The target is immunity protein 51 of a polymorphic toxin system, from Nocardia.

Target sequence: MTDRETFAPLVFFEYDHKPGFYGLTLSDSHMVAAEPVFAEFGYYGNGYGWAGVARSATATLEAELFQRINFDAEAGSFVAFGQDPDALRQLGTLLRDALRDPAALRRLIAAGDPEWFD

Starting binder: QLSTKEFFLFLLRAAIVEGLKKSPKTNHMSEEELFEILKPMDEDELFEYVKKNPELKDDKSVKSAKKLYKHYEEV

This is the structural model for those sequences.
Amino acid sequence: MTDRETFAPLVFFEYDHKPGFYGLTLSDSHMVAAEPVFAEFGYYGNGYGWAGVARSATATLEAELFQRINFDAEAGSFVAFGQDPDALRQLGTLLRDALRDPAALRRLIAAGDPEWFD
Amino acid sequence: QLSTKEFFLFLLRAAIVEGLKKSPKTNHMSEEELFEILKPMDEDELFEYVKKNPELKDDKSVKSAKKLYKHYEEV
């Protein structure tokens, strides 16, 4: 069982064929509203942009905890995945909050490494 | 209820239905009718269906759902 709705519009999921692995994803259909905030920094609010935000969000948590999170981003989607579901849930909360609050999103973008957002 | 694989395939079908609703060839059909057409297709058939339909192949949401499914399968 997965709590797919907890971090909506992000989806938290388990990999059926790889027990003990979990994922957290955001699709492009849910990125449109945040595009203007990324544009303030000269970035695209696509899957690469959200991977940048996710990396910045991990900096607000213990680095050891987030060293277990892998990112797979494309223009149309963002996936964070790994074997630590609690770390992914914490990330899910932070990203959901950033989707809901432009000020929170601006802070994460501003705090991140510009190289993460290309 | 749904497995993760089934859920991502459902998302792909939903994206295809939305893409078909944009097309003059198919926008007269209800979402329910369009889902019934896609429902018996397995993942290979769905991917081939998208490949054969230029309007779907370039649709942003369809591309996104395809890539998410492929990520899921490849990890």

All structures and binding outcomes here are computed predictions, not measurements.

Q: With lysine in place of the binder's Ser61 and glutamine in place of Tyr72, both in helix 5, is binding tighter, looser or the same?

A: Looser, by prediction, so the starting binder remains the parent sequence on which variants are built. Ser61 only grazes target Asp28, whereas Tyr72 lies against target Tyr15, Asp16 and His17 and hydrogen bonds to the latter two. The variant cannot be placed reliably, so its contacts are unknown.

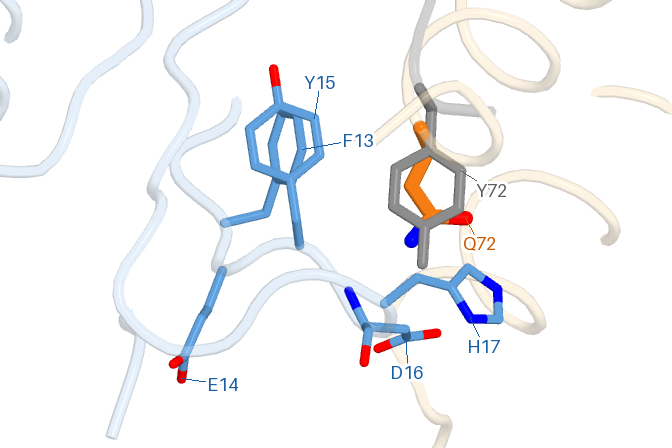
Glutamine (orange, new) in place of Tyr72 (gray, old), with target Phe13 through His17 (blue). Dashes in these pictures mark polar contacts in a single prediction; the text goes by what most predictions agree on, which may be fewer bonds.

Q: How does asparagine in place of Leu68, in helix 5, compare with the parent sequence?

A: It probably underperforms. Leu68 rests on target Thr25, and the variant has no dependable pose. A polar amide may be a poor substitute for that nonpolar contact.

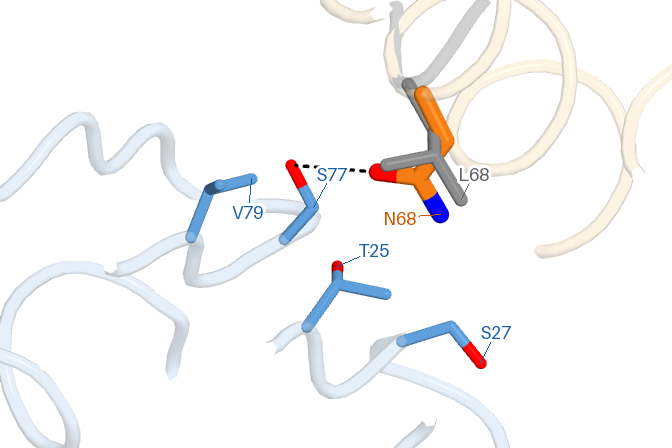
Asparagine in place of Leu68, with target Thr25, Ser27, Ser77 and Val79.

Q: What verdict would you give proline in place of Phe7, in helix 1, with glutamine in place of Tyr72?

A: Unfavourable; predicted binding falls sharply. Phe7 normally leans on target Arg4 and Val11, and no clear pose emerges with both rings gone. Proline may also distort the helix.

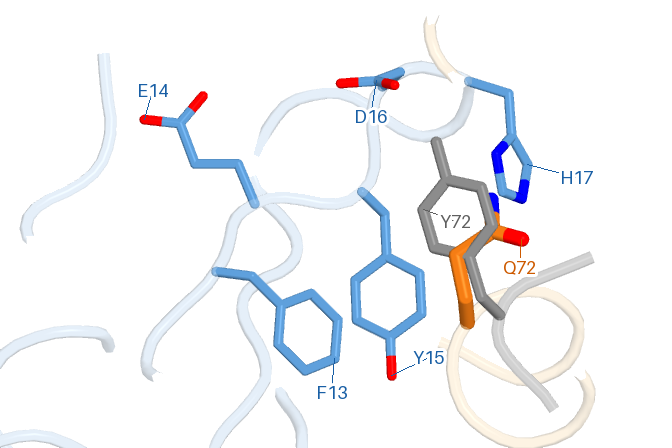
Glutamine in place of Tyr72, laid onto the parent's pose beside target Phe13 through His17.

Q: Does leucine in place of both Phe8 and His71 reduce binding?

A: Yes, predicted binding drops greatly. In helix 1, Phe8 meets target Phe13. In helix 5, His71 hydrogen bonds to target Tyr15 and Asp72 and touches Val79 and Phe81. A leucine side chain cannot make those bonds, but the pose is uncertain and the blame cannot be divided.

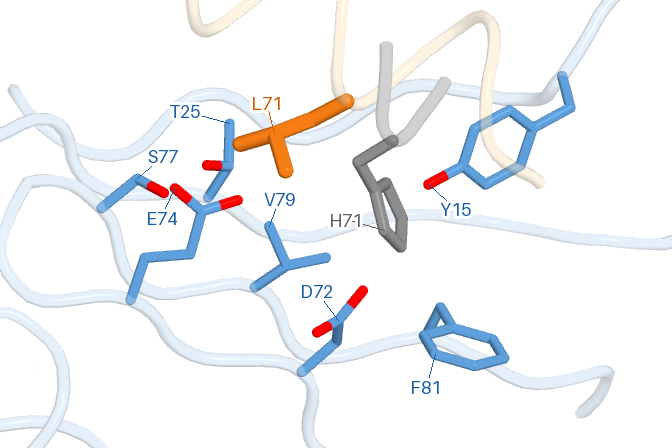
Leucine in place of His71, with target Tyr15, Asp72, Val79 and Phe81.

Q: Is binding tighter, looser or the same with asparagine in place of His71 and valine in place of Glu73?

A: About the same, as modelled, and the parent sequence stays. Asn71 trades histidine's contacts for hydrogen bonds to target Glu74 and Ser77, which may compensate. Glu73 only brushes target His17, and Val73 finds no steady partner.

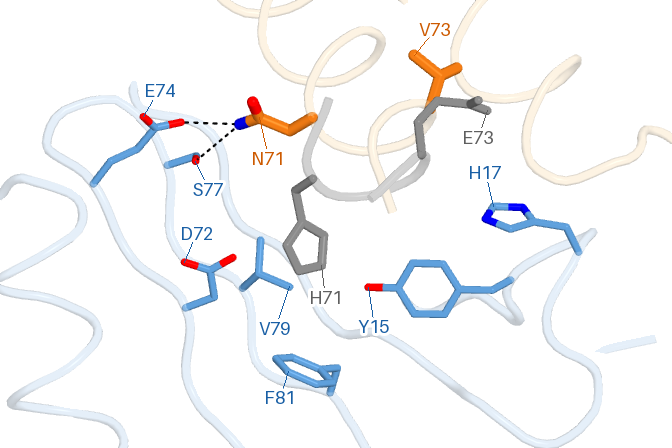
Asparagine in place of His71 and valine in place of Glu73, with target His17, Glu74 and Ser77.

Q: How would you rate glutamate in place of Ser64, in helix 5, with methionine in place of Tyr72?

A: It probably falls far short of the parent sequence. Ser64 hydrogen bonds to target Asp28 and the backbone of Gly76. Glutamate might crowd that spot and repel Asp28, while methionine lacks tyrosine's ring and hydroxyl, but no reliable pose supports either explanation.

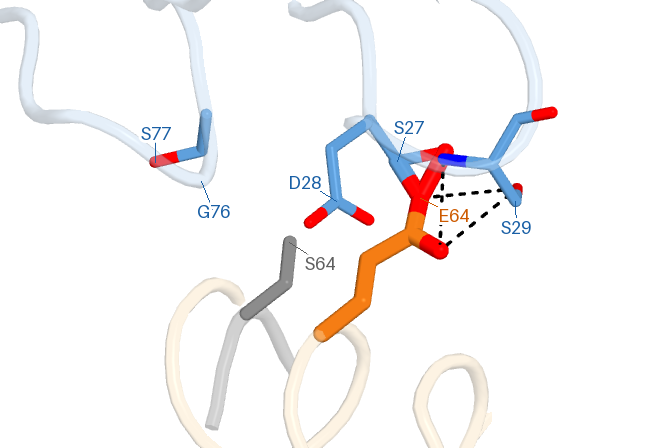
Glutamate in place of Ser64, with target Ser27, Asp28 and Gly76.

Q: What is your verdict on proline in place of Thr4, at the start of helix 1?

A: Neutral; predicted binding is about flat, and the replacement is not kept. Thr4 hydrogen bonds to target Glu14 and Asp16. Proline gives up those bonds but sits against target Met1, Phe13 and Asp16, perhaps offsetting the loss.

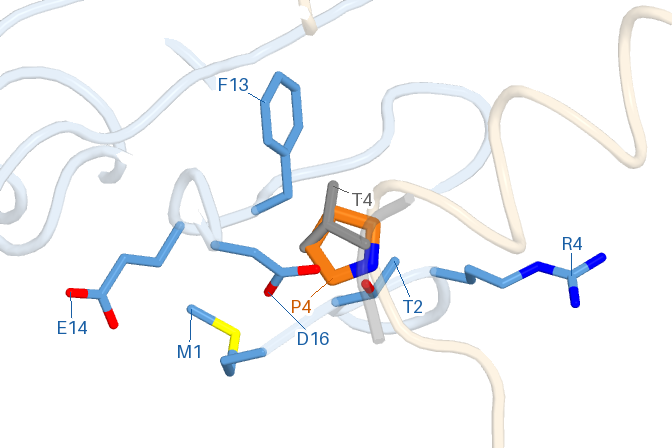
Proline in place of Thr4, with target Met1, Phe13, Glu14 and Asp16.

Q: Does valine in place of Phe8 reduce binding?

A: Yes, it is predicted to, and the pose becomes uncertain. Valine may be too short to reach target Phe13, and its branching next to the backbone suits helices poorly.

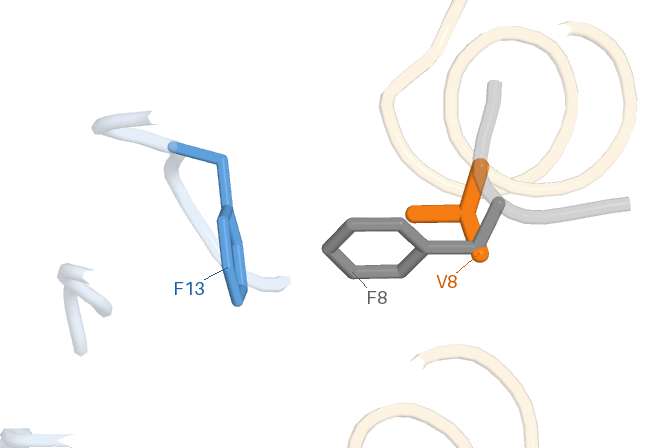
Valine in place of Phe8, with target Phe13.

Q: Do asparagine in place of Phe7, phenylalanine in place of Leu68 and arginine in place of Tyr72 make binding tighter, looser or the same?

A: Much looser, by prediction. The original residues cover target Val11, Thr25 and Tyr15, respectively. With all changed together and no trustworthy pose, the cause cannot be isolated.

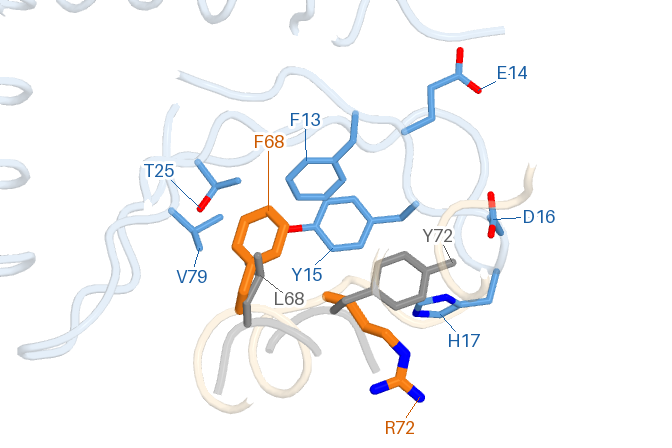
Arginine in place of Tyr72 and phenylalanine in place of Leu68, laid onto the parent's pose beside target Tyr15, Asp16 and Thr25.

Q: How does the binder fare with valine in place of Leu2, leucine in place of Phe8 and asparagine in place of Tyr72?

A: It probably underperforms the parent sequence. Leu2, in the opening loop, bonds to target Arg4 through its backbone, which valine could also do. The lost rings seem likelier causes, though the variant's placement is unresolved.

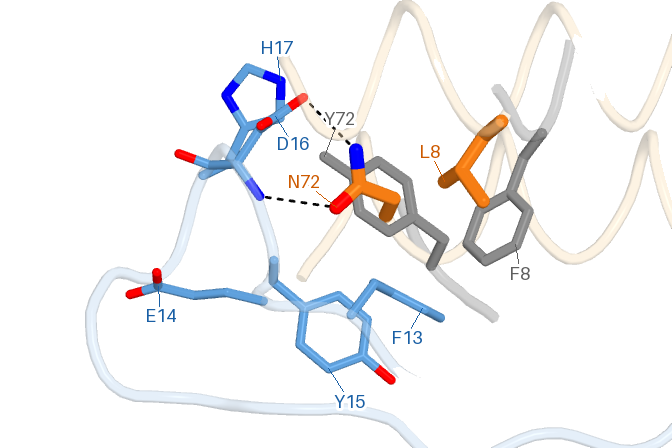
Asparagine in place of Tyr72 and leucine in place of Phe8, with target Phe13 through His17.

Q: What verdict fits arginine in place of Lys67, in helix 5?

A: Favourable; predicted binding goes up, and this becomes the parent sequence. Lysine simply lies against target Glu74. Arginine keeps that contact and forms salt bridges with target Asp72 and Glu74, probably because its broad charged tip can span both acids.

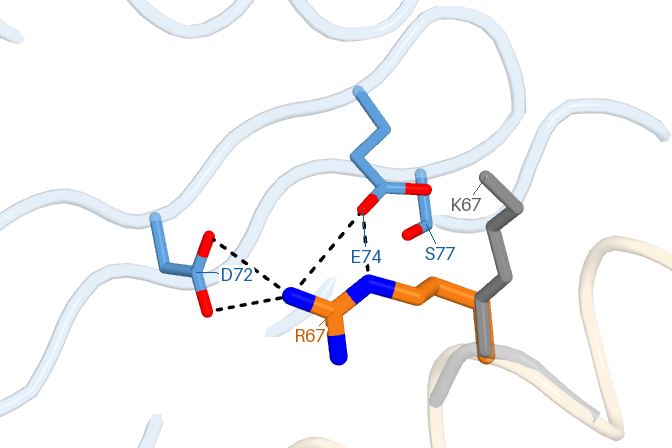
Arginine in place of Lys67, with target Asp72, Glu74 and Ser77.

Q: Does arginine in place of both Phe8 and Leu68 reduce binding?

A: Yes, a large loss is predicted. No convincing pose appears, plausibly because charged groups are costly to bury against target Phe13 and Thr25, where the parent has nonpolar side chains.

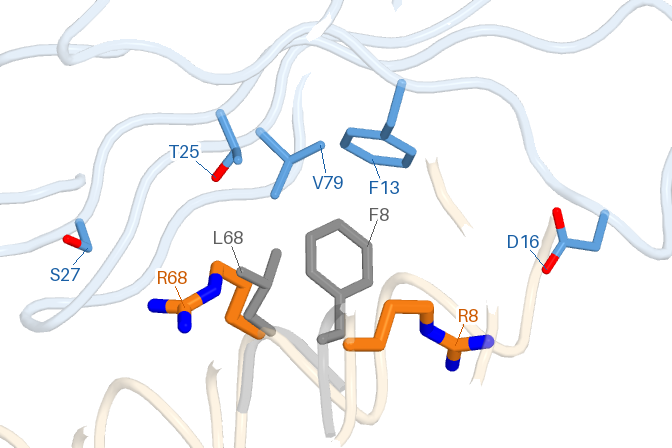
Arginine in place of Leu68 and Phe8, laid onto the parent's pose beside target Phe13 and Thr25.

Q: With glutamine in place of Ala65 and isoleucine in place of Leu68, both in helix 5, is binding tighter, looser or the same?

A: Tighter, as computed, and both are carried forward. Ile68 keeps target Thr25 and also reaches Ser27 and Ser77. Ala65 has no steady contact, and Gln65 only skims target Ser27. Isoleucine's shape may fit better, though it is not tested alone.

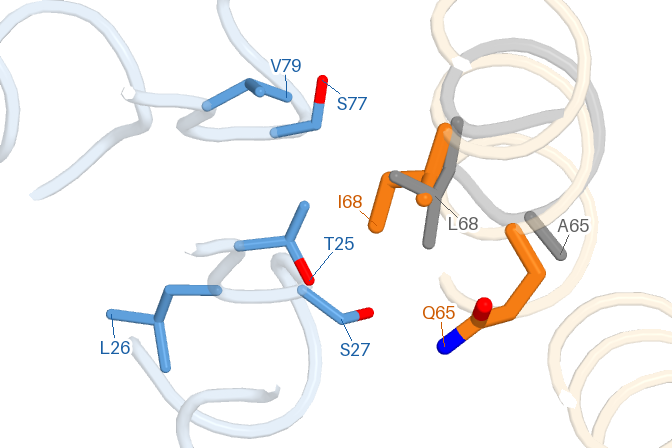
Isoleucine in place of Leu68 and glutamine in place of Ala65, with target Thr25, Ser27 and Ser77.

Q: How does lysine in place of Leu2, with tryptophan in place of Tyr72, compare with the parent sequence?

A: It probably does far worse. Tyr72 here nestles among target Phe13, Tyr15, Asp16 and His17. Tryptophan is bulkier and lacks the hydroxyl, while lysine could repel target Arg4. Without a credible pose, both ideas remain guesses.

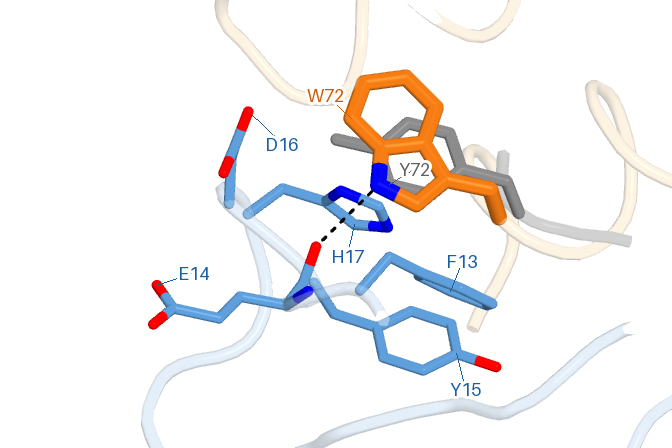
Tryptophan in place of Tyr72, with target Phe13 through His17.

Q: What verdict would you give leucine in place of Ile16 with glutamate in place of Ser61?

A: Strongly favourable; predicted binding rises greatly, and both join the parent sequence. Ser61 hardly reaches target Ser29, whereas Glu61 hydrogen bonds to target Ser27 and Ser29 and the backbone of Asp28 and Ser29. These bonds seem to outweigh the like charge of Asp28 nearby. Position 16, in helix 1, has no steady target contact either way, although an indirect contribution is possible.

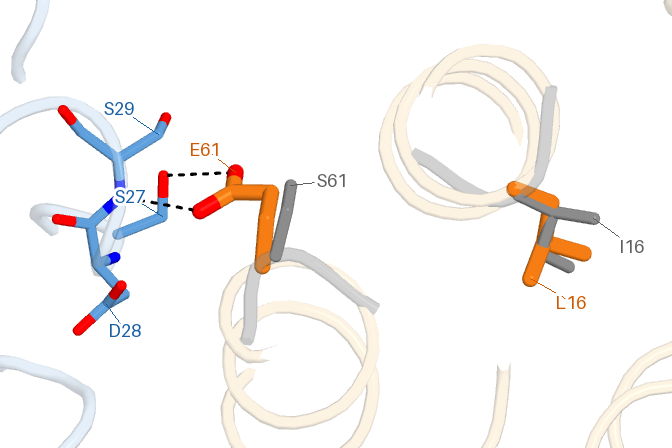
Glutamate in place of Ser61 and leucine in place of Ile16, with target Ser27, Asp28 and Ser29.

Q: Do tyrosine in place of Leu2, aspartate in place of Ser3 and leucine in place of Gln65 reduce binding?

A: Yes, modelled binding declines. Tyr2 keeps its backbone bond to target Arg4, but Asp3 loses the one Ser3 makes and brings negative charge near target Asp16. Leu65 touches target Ser27 without the hydrogen bond Gln65 now provides. Either change could contribute.

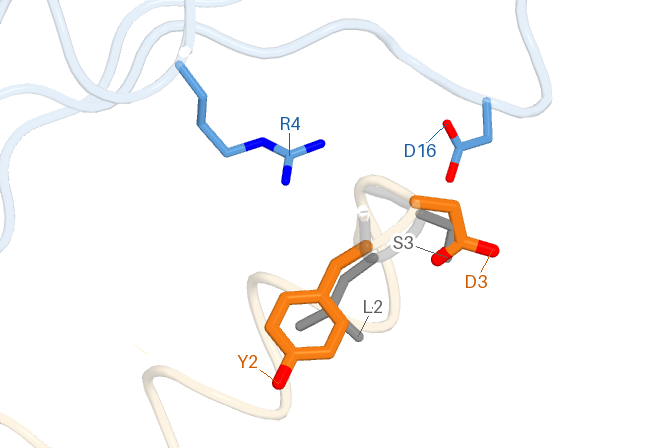
Aspartate in place of Ser3 and tyrosine in place of Leu2, with target Arg4 and Asp16.

Q: How would you rate a variant with tyrosine in place of Phe7, leucine in place of Phe8 and glutamine in place of Lys63?

A: It probably outperforms the parent sequence, and all three are kept. Tyr7 stays against target Arg4 and Val11 and adds a hydrogen bond to Glu5. Leu8 still meets target Phe13, and the binder's Leu11 now reaches target Val11. Position 63, in helix 5, makes no steady contact before or after. The earlier losses involving Leu8 may therefore reflect the accompanying replacements.

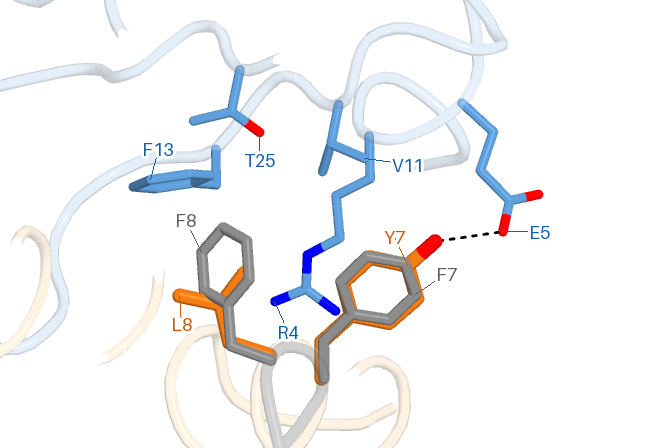
Tyrosine in place of Phe7 and leucine in place of Phe8, with target Arg4, Glu5, Val11 and Phe13.

Q: In this parent sequence, does proline in place of Thr4 make binding tighter, looser or the same?

A: Looser, by prediction, so threonine stays. Proline touches target Phe13, Glu14 and Asp16 but loses threonine's hydrogen bonds. This time it gains no contact with target Met1, which may explain why a once neutral replacement now carries a cost.

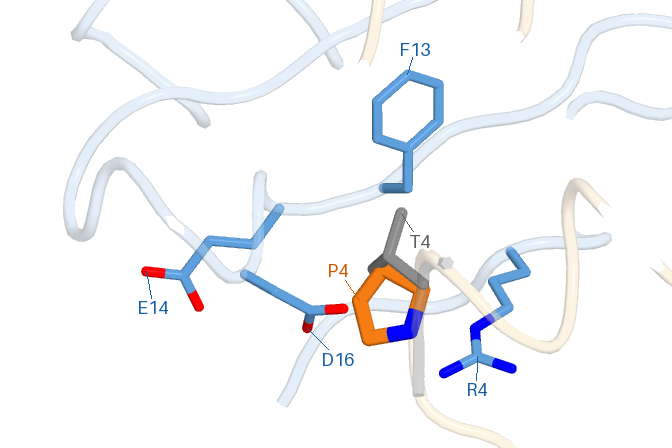
Proline in place of Thr4, with target Arg4, Phe13, Glu14 and Asp16.

The best design carries Tyr7, Leu8, Leu16, Glu61, Gln63, Gln65, Arg67 and Ile68. It is predicted to bind far better than the start, with a confidently modelled interface.

Final binder: QLSTKEYLLFLLRAALVEGLKKSPKTNHMSEEELFEILKPMDEDELFEYVKKNPELKDDKEVQSQKRIYKHYEEV

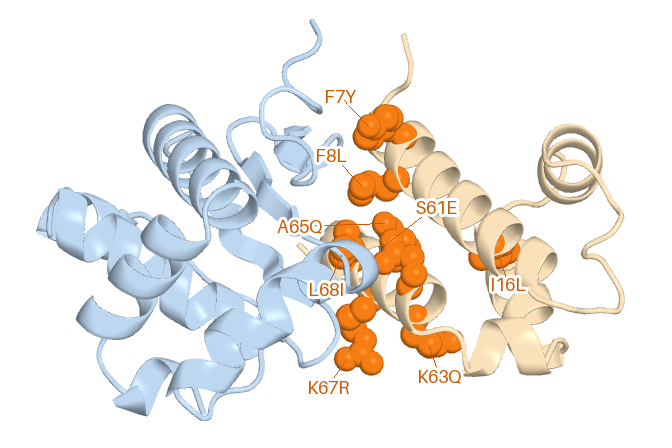
The final complex, with the target pale blue, the binder pale orange and the changed side chains as orange spheres.

The predictions favour a binder that holds this target through helices 1 and 5. In helix 1, they favour threonine at 4 for hydrogen bonds to target Glu14 and Asp16, an aromatic ring at 7 against target Arg4 and Val11, and leucine or phenylalanine at 8 against target Phe13.

In helix 5, they favour Glu61, a small Ser64 and Gln65 for hydrogen bonds around target Ser27 to Ser29, Arg67 beside target Glu74, and nonpolar Ile68 over target Thr25. Position 71 appears to suit a hydrogen bonding side chain, histidine or asparagine. Tyr72 is best retained, since every variant replacing it fares worse, though always with other changes present.

The predictions discourage valine at 8, asparagine at 68 and, in the final setting, proline at 4. Less directly, they argue against arginine at the nonpolar contacts, proline at 7, and acids at 3 or 64.